User: The target is the photosystem II reaction center protein Psb28 from Cyanidioschyzon merolae. Its site mixes oily and aromatic side chains with acids and bases, so how can an antibody cover the nonpolar surface without leaving charges unpaired?

Target sequence: MASIQFIQGVDEDIIPTVRLTRSRDGQTGTAVFRFVQPKLLQQQGEITGMYMIDEEGEIVTREVQAKFVNGQPQIIEALYVMKNAQAWERFMRFMNRYAEAKGLSFQRS

Starting antibody Fv: VH: QVQLVQSGAEVKKPGASVKVSCKAFGYTFEVFYVHWVRQAPGQGLEWVGWIFPIFDETKYAQKFQGRVTMTRDTSISTAYMELSRLRSDDTAVYYCARLVLGPRSNRFDVWGQGTMVTVSS VL: DIQMTQSPSSVSASVGDRVTIACRASQDISSYLNWYQQRPGKAPQLLIYAASTLQSGVPSRFSGSGSGTDFTLTINSLQPEDFATYYCQQATLSTSTFGGGTKLEIK

Structure prediction before any mutation:
């Protein structure tokens, strides 16, 4: 079953909004995940990445930032960069599975 | 339950246009390619093209370039196929289908019920 | 563009028979080959993907084999519900191509 984790072994229950981009030639792309008030903000532990986990294994990004609203960390944003078509295809398989398991919403620019 | 529901049958005259809708239920419409496939009476399946809803990106079979336009409305999870300058040999059942991505094959796991388009004088 | 050639175009068989349907691609498509079943008046349904993997819920009497350019669908011990038209399909993110179909009719 597809899941997202910030702490290994702990599923993130908050469903992110996602903004996807893709280059005109289809060789590169980005995904920005935005989690509003995720439970990980209440837990002990160092966040070293975001793990996207499904039956094919895991995809990891280290580009994870907290965003502050009124001086409080309220949002986690993660950036995943897809540098080639193979990474894009692997990521889209994860996204399909995650969307089927959890639902998903998309952020418009 | 994942489902695609298409608009009803259409009767058109040669030279007209037709627009067929395909409404998605039970899944996140934006991240699955929607393909269109047609079938003339007594004939095989013919691929028309696809739309990728998140980017409004399309690709059409060469045969239909210049006559087909695929669009979508993500707010109501609906894909559309419009075919212009209709001819009698465009008479067919038009299907939409969802593409599922896999490591070794992409495949159509869910099909709409089909929309009969009849072009006659 | 990849062309898909199916043979035979039709076959007559009886319940209990074994039937083999062939599909040939105009160039090497590895194992990226799907099979669909279409009963009269109905939309196609996915039967086999990746040349040999059965879709969930498909009976084990169906099997697929092949790689590269030559592929087969085999139906062992035909049942009444198997009388339908069968299509092979090559699919990528860019394009999709169907074979001409094989109509399986009751003898």
């Amino acid at each position: 079953m597809a899941s997202i984790q910030f702490i290994q072994g702990v599923d993130e229950d908050i469903i992110p909004t996602v903004r996807l981009t893709r280059s005109r030639d289809g060789q590169t792309g980005t995904a920005v995940f935005r989690f509003v008030q995720p439970k990980l903000l209440q837990q002990q532990g160092e966040i070293t990445g975001m793990y996207m986990i499904d039956e094919e294994g895991e995809i990891v990004t280290r580009e994870v930032q907290a965003k502050f609203v009124n001086g409080q960390p309220q949002i986690i944003e993660a950036l995943y960069v897809m540098k080639n078509a193979q990474a894009w295809e692997r990521f889209m398989r994860f996204m399909n599975r995650y969307a089927e398991a959890k639902g998903l919403s998309f952020q418009r620019s | 339950q994942v489902q695609l529901v298409q608009s009803g049958a259409e009767v058109k005259k040669p030279g007209a246009s037709v627009k067929v809708s395909c409404k998605a239920f039970g899944y996140t419409f934006e991240v699955f390619y929607v393909h269109w496939v047609r079938q003339a009476p007594g004939q095989g399946l013919e691929w028309v093209g696809w739309i990728f809803p998140i980017f409004d990106e399309t690709k059409y079979a060469q045969k239909f370039q210049g006559r087909v336009t695929m669009t979508r409305d993500t707010s109501i999870s609906t894909a559309y196929m419009e075919l212009s300058r209709l001819r009698s040999d465009d008479t067919a059942v038009y299907y939409c289908a969802r593409l599922v991505l896999g490591p070794r094959s992409n495949r159509f796991d869910v099909w709409g019920q089909g929309t009969m388009v009849t072009v006659s004088s | 563009d990849i062309q898909m050639t199916q043979s035979p175009s039709s076959v007559s068989a009886s319940v209990g028979d074994r039937v083999t349907i062939a599909c040939r691609a105009s160039q090497d498509i590895s194992s990226y080959l799907n099979w669909y079943q279409q009963r009269p008046g109905k939309a196609p349904q996915l039967l086999i993907y990746a040349a040999s993997t059965l879709q969930s819920g498909v009976p084990s009497r169906f099997s697929g084999s092949g790689s590269g350019t030559d592929f087969t669908l085999t139906i062992n011990s035909l049942q009444p519900e198997d009388f339908a038209t069968y299509y092979c399909q090559q699919a990528t993110l860019s394009t999709s191509t169907f074979g001409g179909g094989t109509k399986l009719e009751i003898k």

Advisor: The starting design covers target Leu20, Trp88, Met92 and Phe106 with its heavy-chain loops, and forms salt bridges from HC Glu57 to target Arg22 and from HC Arg98 to target Glu100. HC and LC mark the heavy and light chains, each numbered sequentially. Every structure and change in binding here is predicted rather than measured.

User: What happens in the first trial, with HC Glu30Leu, Phe32Gln and Arg98Lys?

Advisor: This variant is predicted to bind far more weakly, so the start remains the reference, the best design so far. Originally HC Glu30 lies against target Phe106, HC Phe32 covers target Asn96 and Glu100, and HC Arg98 pairs with that glutamate. The variant cannot be placed reliably, so its contacts are unknown and no single mutation takes the blame.

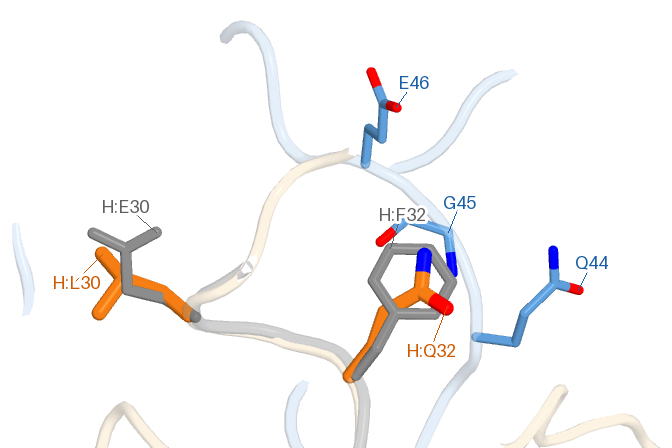
HC Phe32Gln and Glu30Leu are shown with the old binder overlaid on the new pose, old side chains gray, new ones orange, and target Gln44, Gly45 and Glu46 blue. In every panel, a dashed line is a polar contact in that particular model; the text goes by what most predictions agree on, which may be fewer bonds.

User: What about HC Glu30Val with Phe32Tyr?

Advisor: Predicted binding is again far weaker, and the reference stays. The residues facing target Phe106, Asn96 and Glu100 change, and no trustworthy pose emerges. Tyrosine adds only a hydroxyl, but its effect cannot be separated from the valine's.

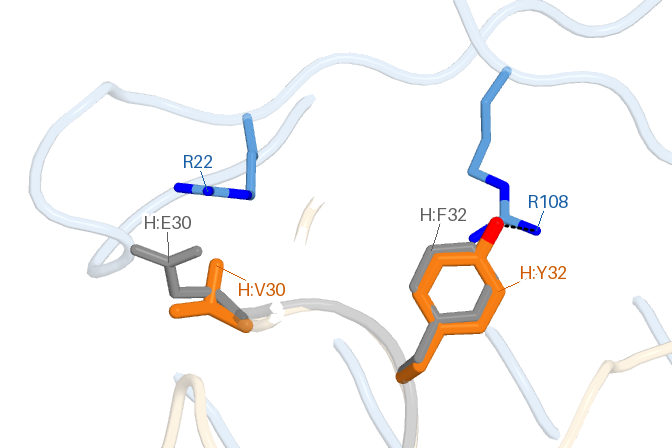
HC Phe32Tyr and Glu30Val appear with target Arg22 and Arg108, the old binder overlaid on the new pose.

User: And HC Val31Ile with Phe55Leu?

Advisor: This design is predicted to bind more tightly and becomes the reference. HC Ile31 keeps valine's backbone hydrogen bond to target Asn96 and its contact with target Phe106, while also reaching target Met95. HC Leu55 stays against target Arg22 and Trp88 but gives up Leu20 and Thr21. Isoleucine's extra carbon may fill nonpolar space, though either mutation could account for the gain.

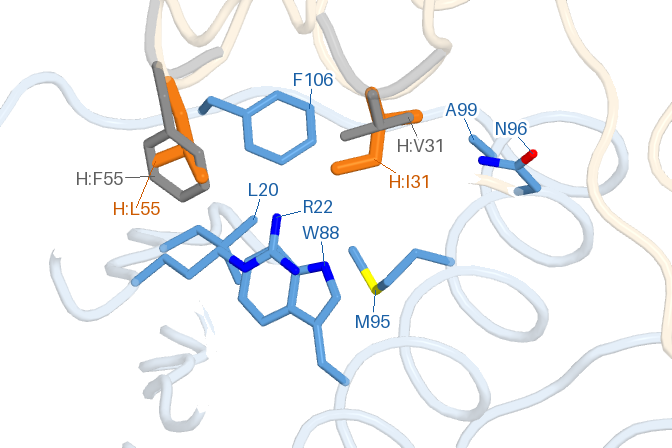
HC Val31Ile and Phe55Leu are shown with target Arg22, Trp88, Met95, Asn96 and Phe106.

User: How do HC Thr28Leu and Arg98Tyr fare?

Advisor: They weaken predicted binding greatly and are dropped. HC Thr28 hydrogen-bonds to the backbone of target Leu104 and touches target Phe106; leucine, lacking a hydroxyl, sits by target Ala99 and Glu100 instead. Neutral HC Tyr98 loses the salt bridge to Glu100 and finds no lasting partner. New hydrogen bonds from HC Tyr33 to target Arg22 and Trp88 apparently cannot compensate.

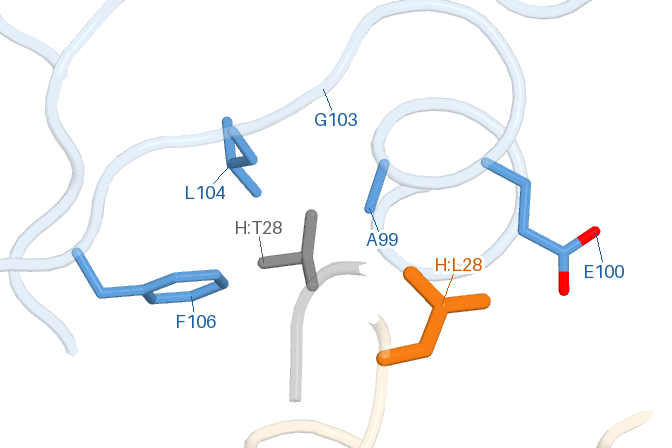
HC Thr28Leu is shown with target Ala99, Glu100, Leu104 and Phe106.

User: What do HC Tyr33Pro, Val100Asn and Pro103Gly do?

Advisor: The variant is predicted to bind more weakly, leaving the reference unchanged. HC Pro33 loses tyrosine's faint contact with target Arg22 and Trp88, and HC Asn100, like valine, only grazes the target. HC Gly103 gives up proline's contact with target Glu56. The first heavy-chain loop gains backbone hydrogen bonds to target Ser105 but leaves Phe106, suggesting that adding and removing prolines disturbs the loops' seating.

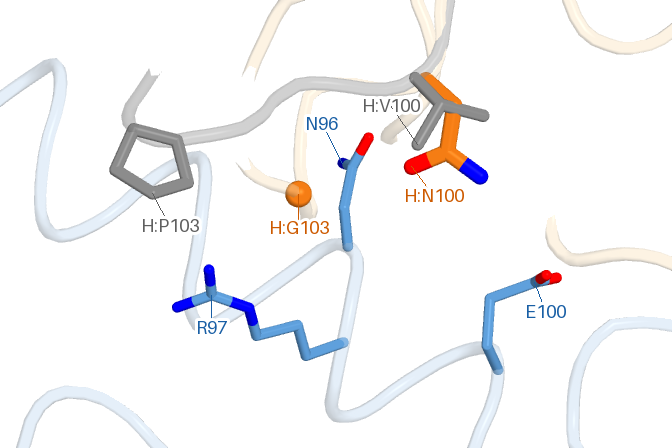
HC Pro103Gly and Val100Asn appear with target Asn96, Arg97 and Glu100, the old binder overlaid on the new pose.

User: What about HC Leu55Ile and Pro103Gln, plus LC Leu93Tyr?

Advisor: Slightly tighter binding is predicted, and all three carry forward. HC Ile55 still meets target Arg22 and Trp88, and HC Gln103 still meets target Glu56. LC Tyr93 keeps leucine's contact with target Glu89 and adds a hydrogen bond to it, a plausible source of the gain.

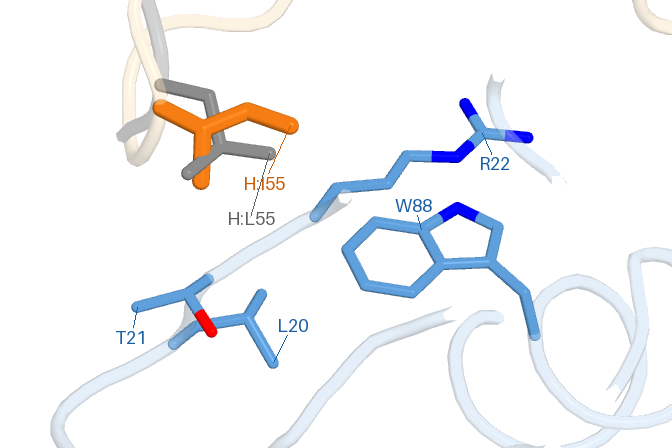
HC Leu55Ile is shown with target Leu20, Thr21, Arg22 and Trp88.

User: And HC Ile55Leu, Gln103Ser and Asn106Tyr?

Advisor: This combination is predicted to bind more weakly and is set aside. HC Leu55 adds contact with target Leu20, HC Ser103 trades target Glu56 for Arg93, and HC Tyr106 hydrogen-bonds to target Glu89, where asparagine has no stable partner. Losses elsewhere may outweigh these: HC Ile31 leaves target Met95, and HC Leu101 loses target Arg93 and its backbone hydrogen bond to target Asn96.

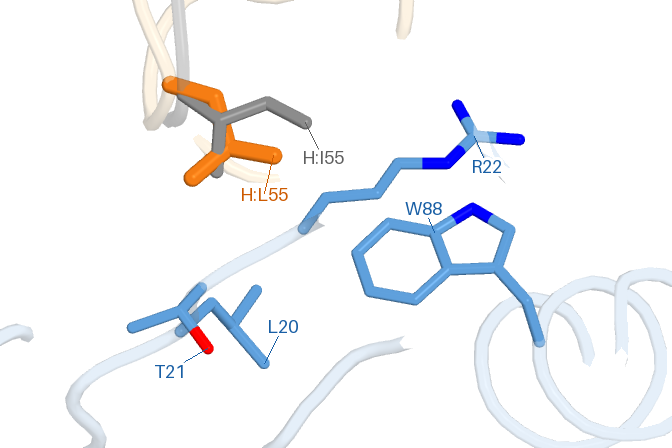
HC Ile55Leu appears with target Leu20, Thr21, Arg22 and Trp88.

User: Suppose HC Gln103Ser and Asn106Tyr come with HC Phe52Leu instead?

Advisor: That design is predicted to bind slightly more tightly and becomes the reference. HC Leu52 keeps the contact with target Met92, which HC Ile31 now reaches too, and HC Ser103 stays by target Glu56. HC Tyr106 hydrogen-bonds to target Glu89 and Arg93, perhaps offsetting the backbone bond that HC Leu101 again loses. The shared pair's outcome thus depends on the accompanying mutation.

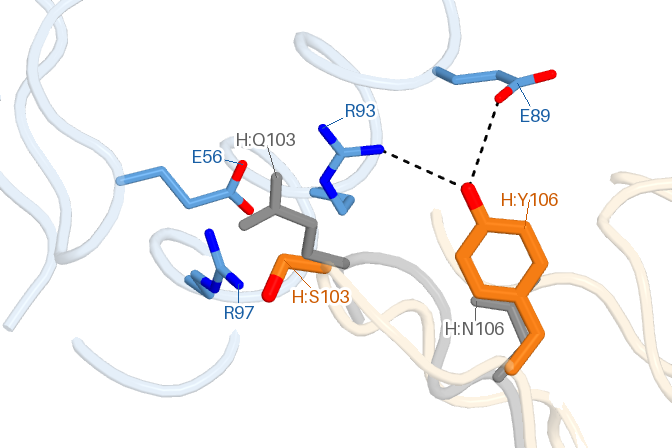
HC Gln103Ser and Asn106Tyr are shown with target Glu56, Glu89, Arg93 and Arg97.

User: What follows from HC Tyr33Asn, Ile55Phe and Tyr106Asn?

Advisor: Predicted binding falls sharply, so the reference holds. HC Asn33 gives up only glancing contacts, but the short HC Asn106 loses the hydrogen bonds to target Glu89 and Arg93. HC Phe55 adds target Thr21 to isoleucine's contacts, while HC Ile31 and Leu52 both leave target Met92. The bulkier ring may shift neighboring residues, though this trial does not isolate it.

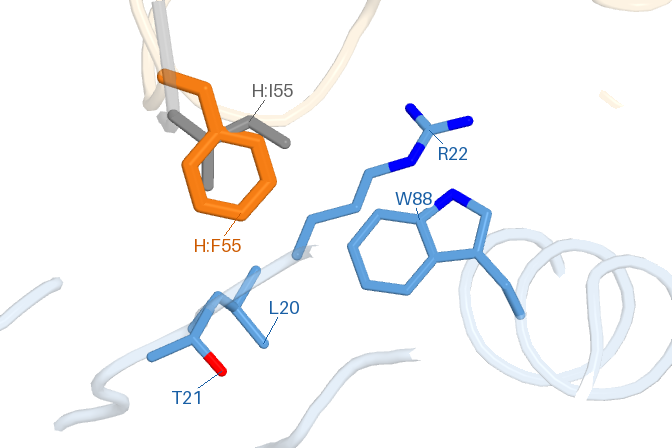
HC Ile55Phe is shown with target Leu20, Thr21, Arg22 and Trp88.

User: How about HC Ile55Glu, Glu57Ala and Leu99Thr?

Advisor: The variant is predicted to bind far more weakly and is discarded. In the reference, HC Ile55 rests against target Leu20, Arg22 and Trp88, HC Glu57 pairs with that arginine, and HC Leu99 brushes target Asn96. Charging a largely nonpolar contact while removing a salt bridge is probably costly, but there is no reliable pose to confirm it.

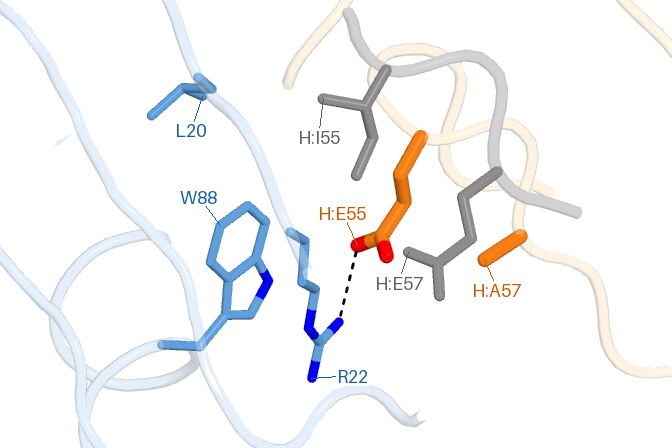
HC Ile55Glu and Glu57Ala appear with target Leu20, Arg22 and Trp88.

User: And HC Leu52Glu, Ile55Phe and Tyr106Asn?

Advisor: Weaker binding is predicted, and none is kept. HC Glu52 leaves target Met92 for a salt bridge with target Arg22, but HC Glu57 loses its own, so the arginine merely changes partners. HC Phe55 again adds target Thr21, and HC Asn106 again forfeits the bonds to target Glu89 and Arg93.

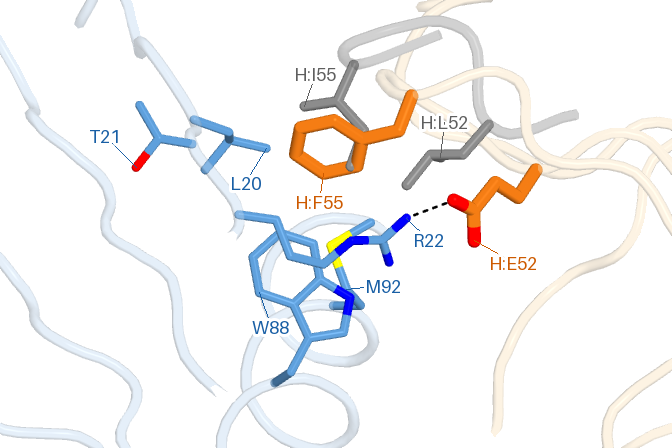
HC Ile55Phe and Leu52Glu are shown with target Leu20, Arg22, Trp88 and Met92.

User: What do HC Glu30Asp, Ile55Phe and Ser103Asp give?

Advisor: They give a design predicted to bind far more weakly, so the reference stands. HC Asp30 still touches target Phe106, but HC Asp103 puts a negative charge beside target Glu56, where it probably repels. HC Phe55 reaches target Thr21, while HC Ile31 and Leu52 lose target Met92.

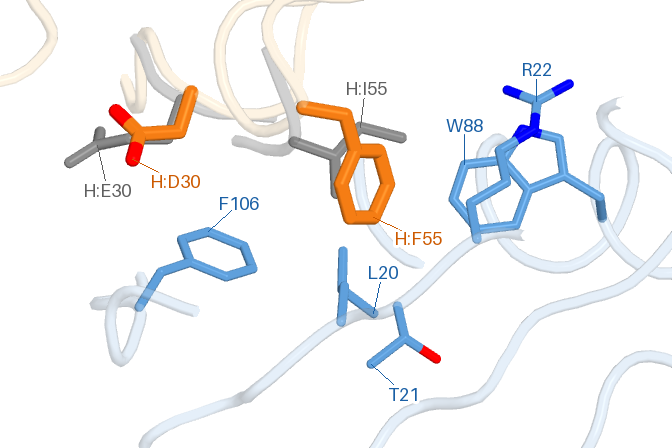
HC Ile55Phe and Glu30Asp appear with target Leu20, Arg22, Trp88 and Phe106.

User: What does HC Ile54Thr do alone?

Advisor: It makes predicted binding slightly tighter and joins the reference. The smaller, more polar threonine keeps the contact with target Phe106 and loses that with target Leu20. These contacts do not explain the gain.

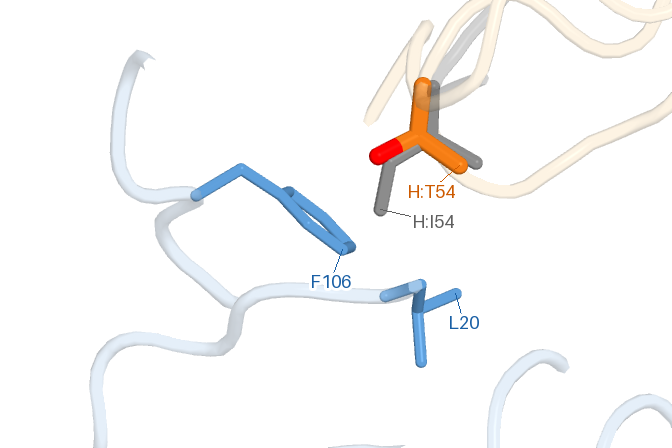
HC Ile54Thr is shown with target Leu20 and Phe106.

User: And HC Tyr33Asn with Thr54Ile?

Advisor: This design is predicted to bind slightly more tightly and becomes the reference. HC Ile54 regains target Leu20. HC Asn33 loses tyrosine's hydrogen bond to target Trp88, but LC Tyr93 now makes one, and HC Tyr106 settles against target Arg93. Since restoring isoleucine undoes the previous trial, the two small steps amount to HC Tyr33Asn alone, which may give nearby side chains room.

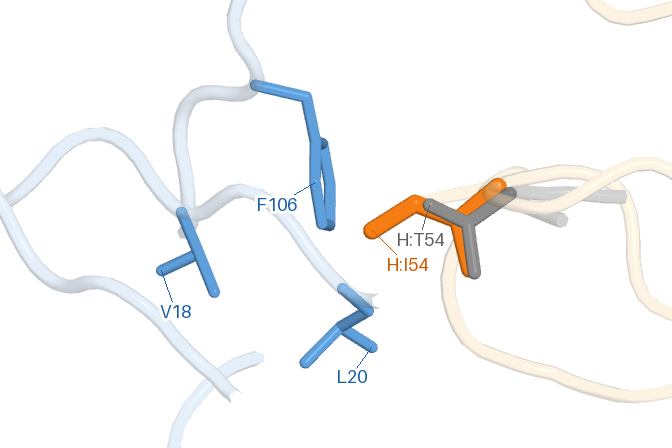
HC Thr54Ile appears with target Val18, Leu20 and Phe106.

User: Which design is best overall?

Advisor: This last reference, which has a confidently modelled interface and is predicted to bind far more tightly than the start. It carries HC Val31Ile, Tyr33Asn, Phe52Leu, Phe55Ile, Pro103Ser and Asn106Tyr, plus LC Leu93Tyr.

Final sequence: VH: QVQLVQSGAEVKKPGASVKVSCKAFGYTFEIFNVHWVRQAPGQGLEWVGWILPIIDETKYAQKFQGRVTMTRDTSISTAYMELSRLRSDDTAVYYCARLVLGSRSYRFDVWGQGTMVTVSS VL: DIQMTQSPSSVSASVGDRVTIACRASQDISSYLNWYQQRPGKAPQLLIYAASTLQSGVPSRFSGSGSGTDFTLTINSLQPEDFATYYCQQATYSTSTFGGGTKLEIK

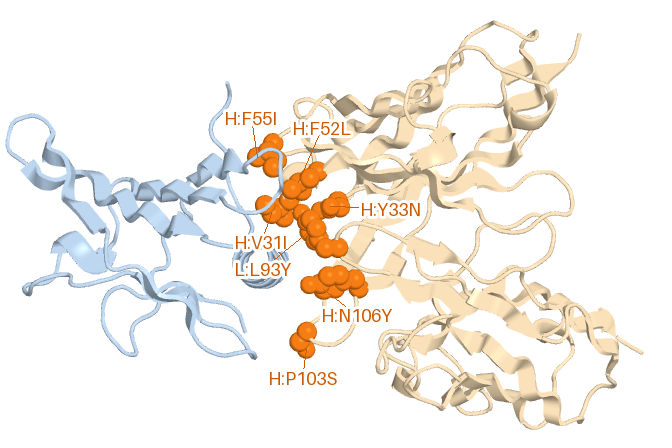
The whole final complex is shown with the target pale blue, the binder pale orange, and side chains that differ from the start as orange spheres.

User: So what does this target want from a binder?

Advisor: The predictions favor branched aliphatic side chains at HC 31, 52 and 55, covering target Leu20, Trp88, Met92, Met95 and Phe106, with either isoleucine or threonine at HC 54. They favor keeping the salt bridges from HC Glu57 to target Arg22 and HC Arg98 to target Glu100. Tyrosines at HC 106 and LC 93 supply hydrogen bonds to target Trp88, Glu89 and Arg93, while HC 33 needs no direct contact.

The predictions disfavor phenylalanine or glutamate at HC 55, acids at HC 52 or 103, and replacing HC Thr28, Glu30 or Phe32. Each of those warnings comes from combined mutations, so the share of any one position remains uncertain.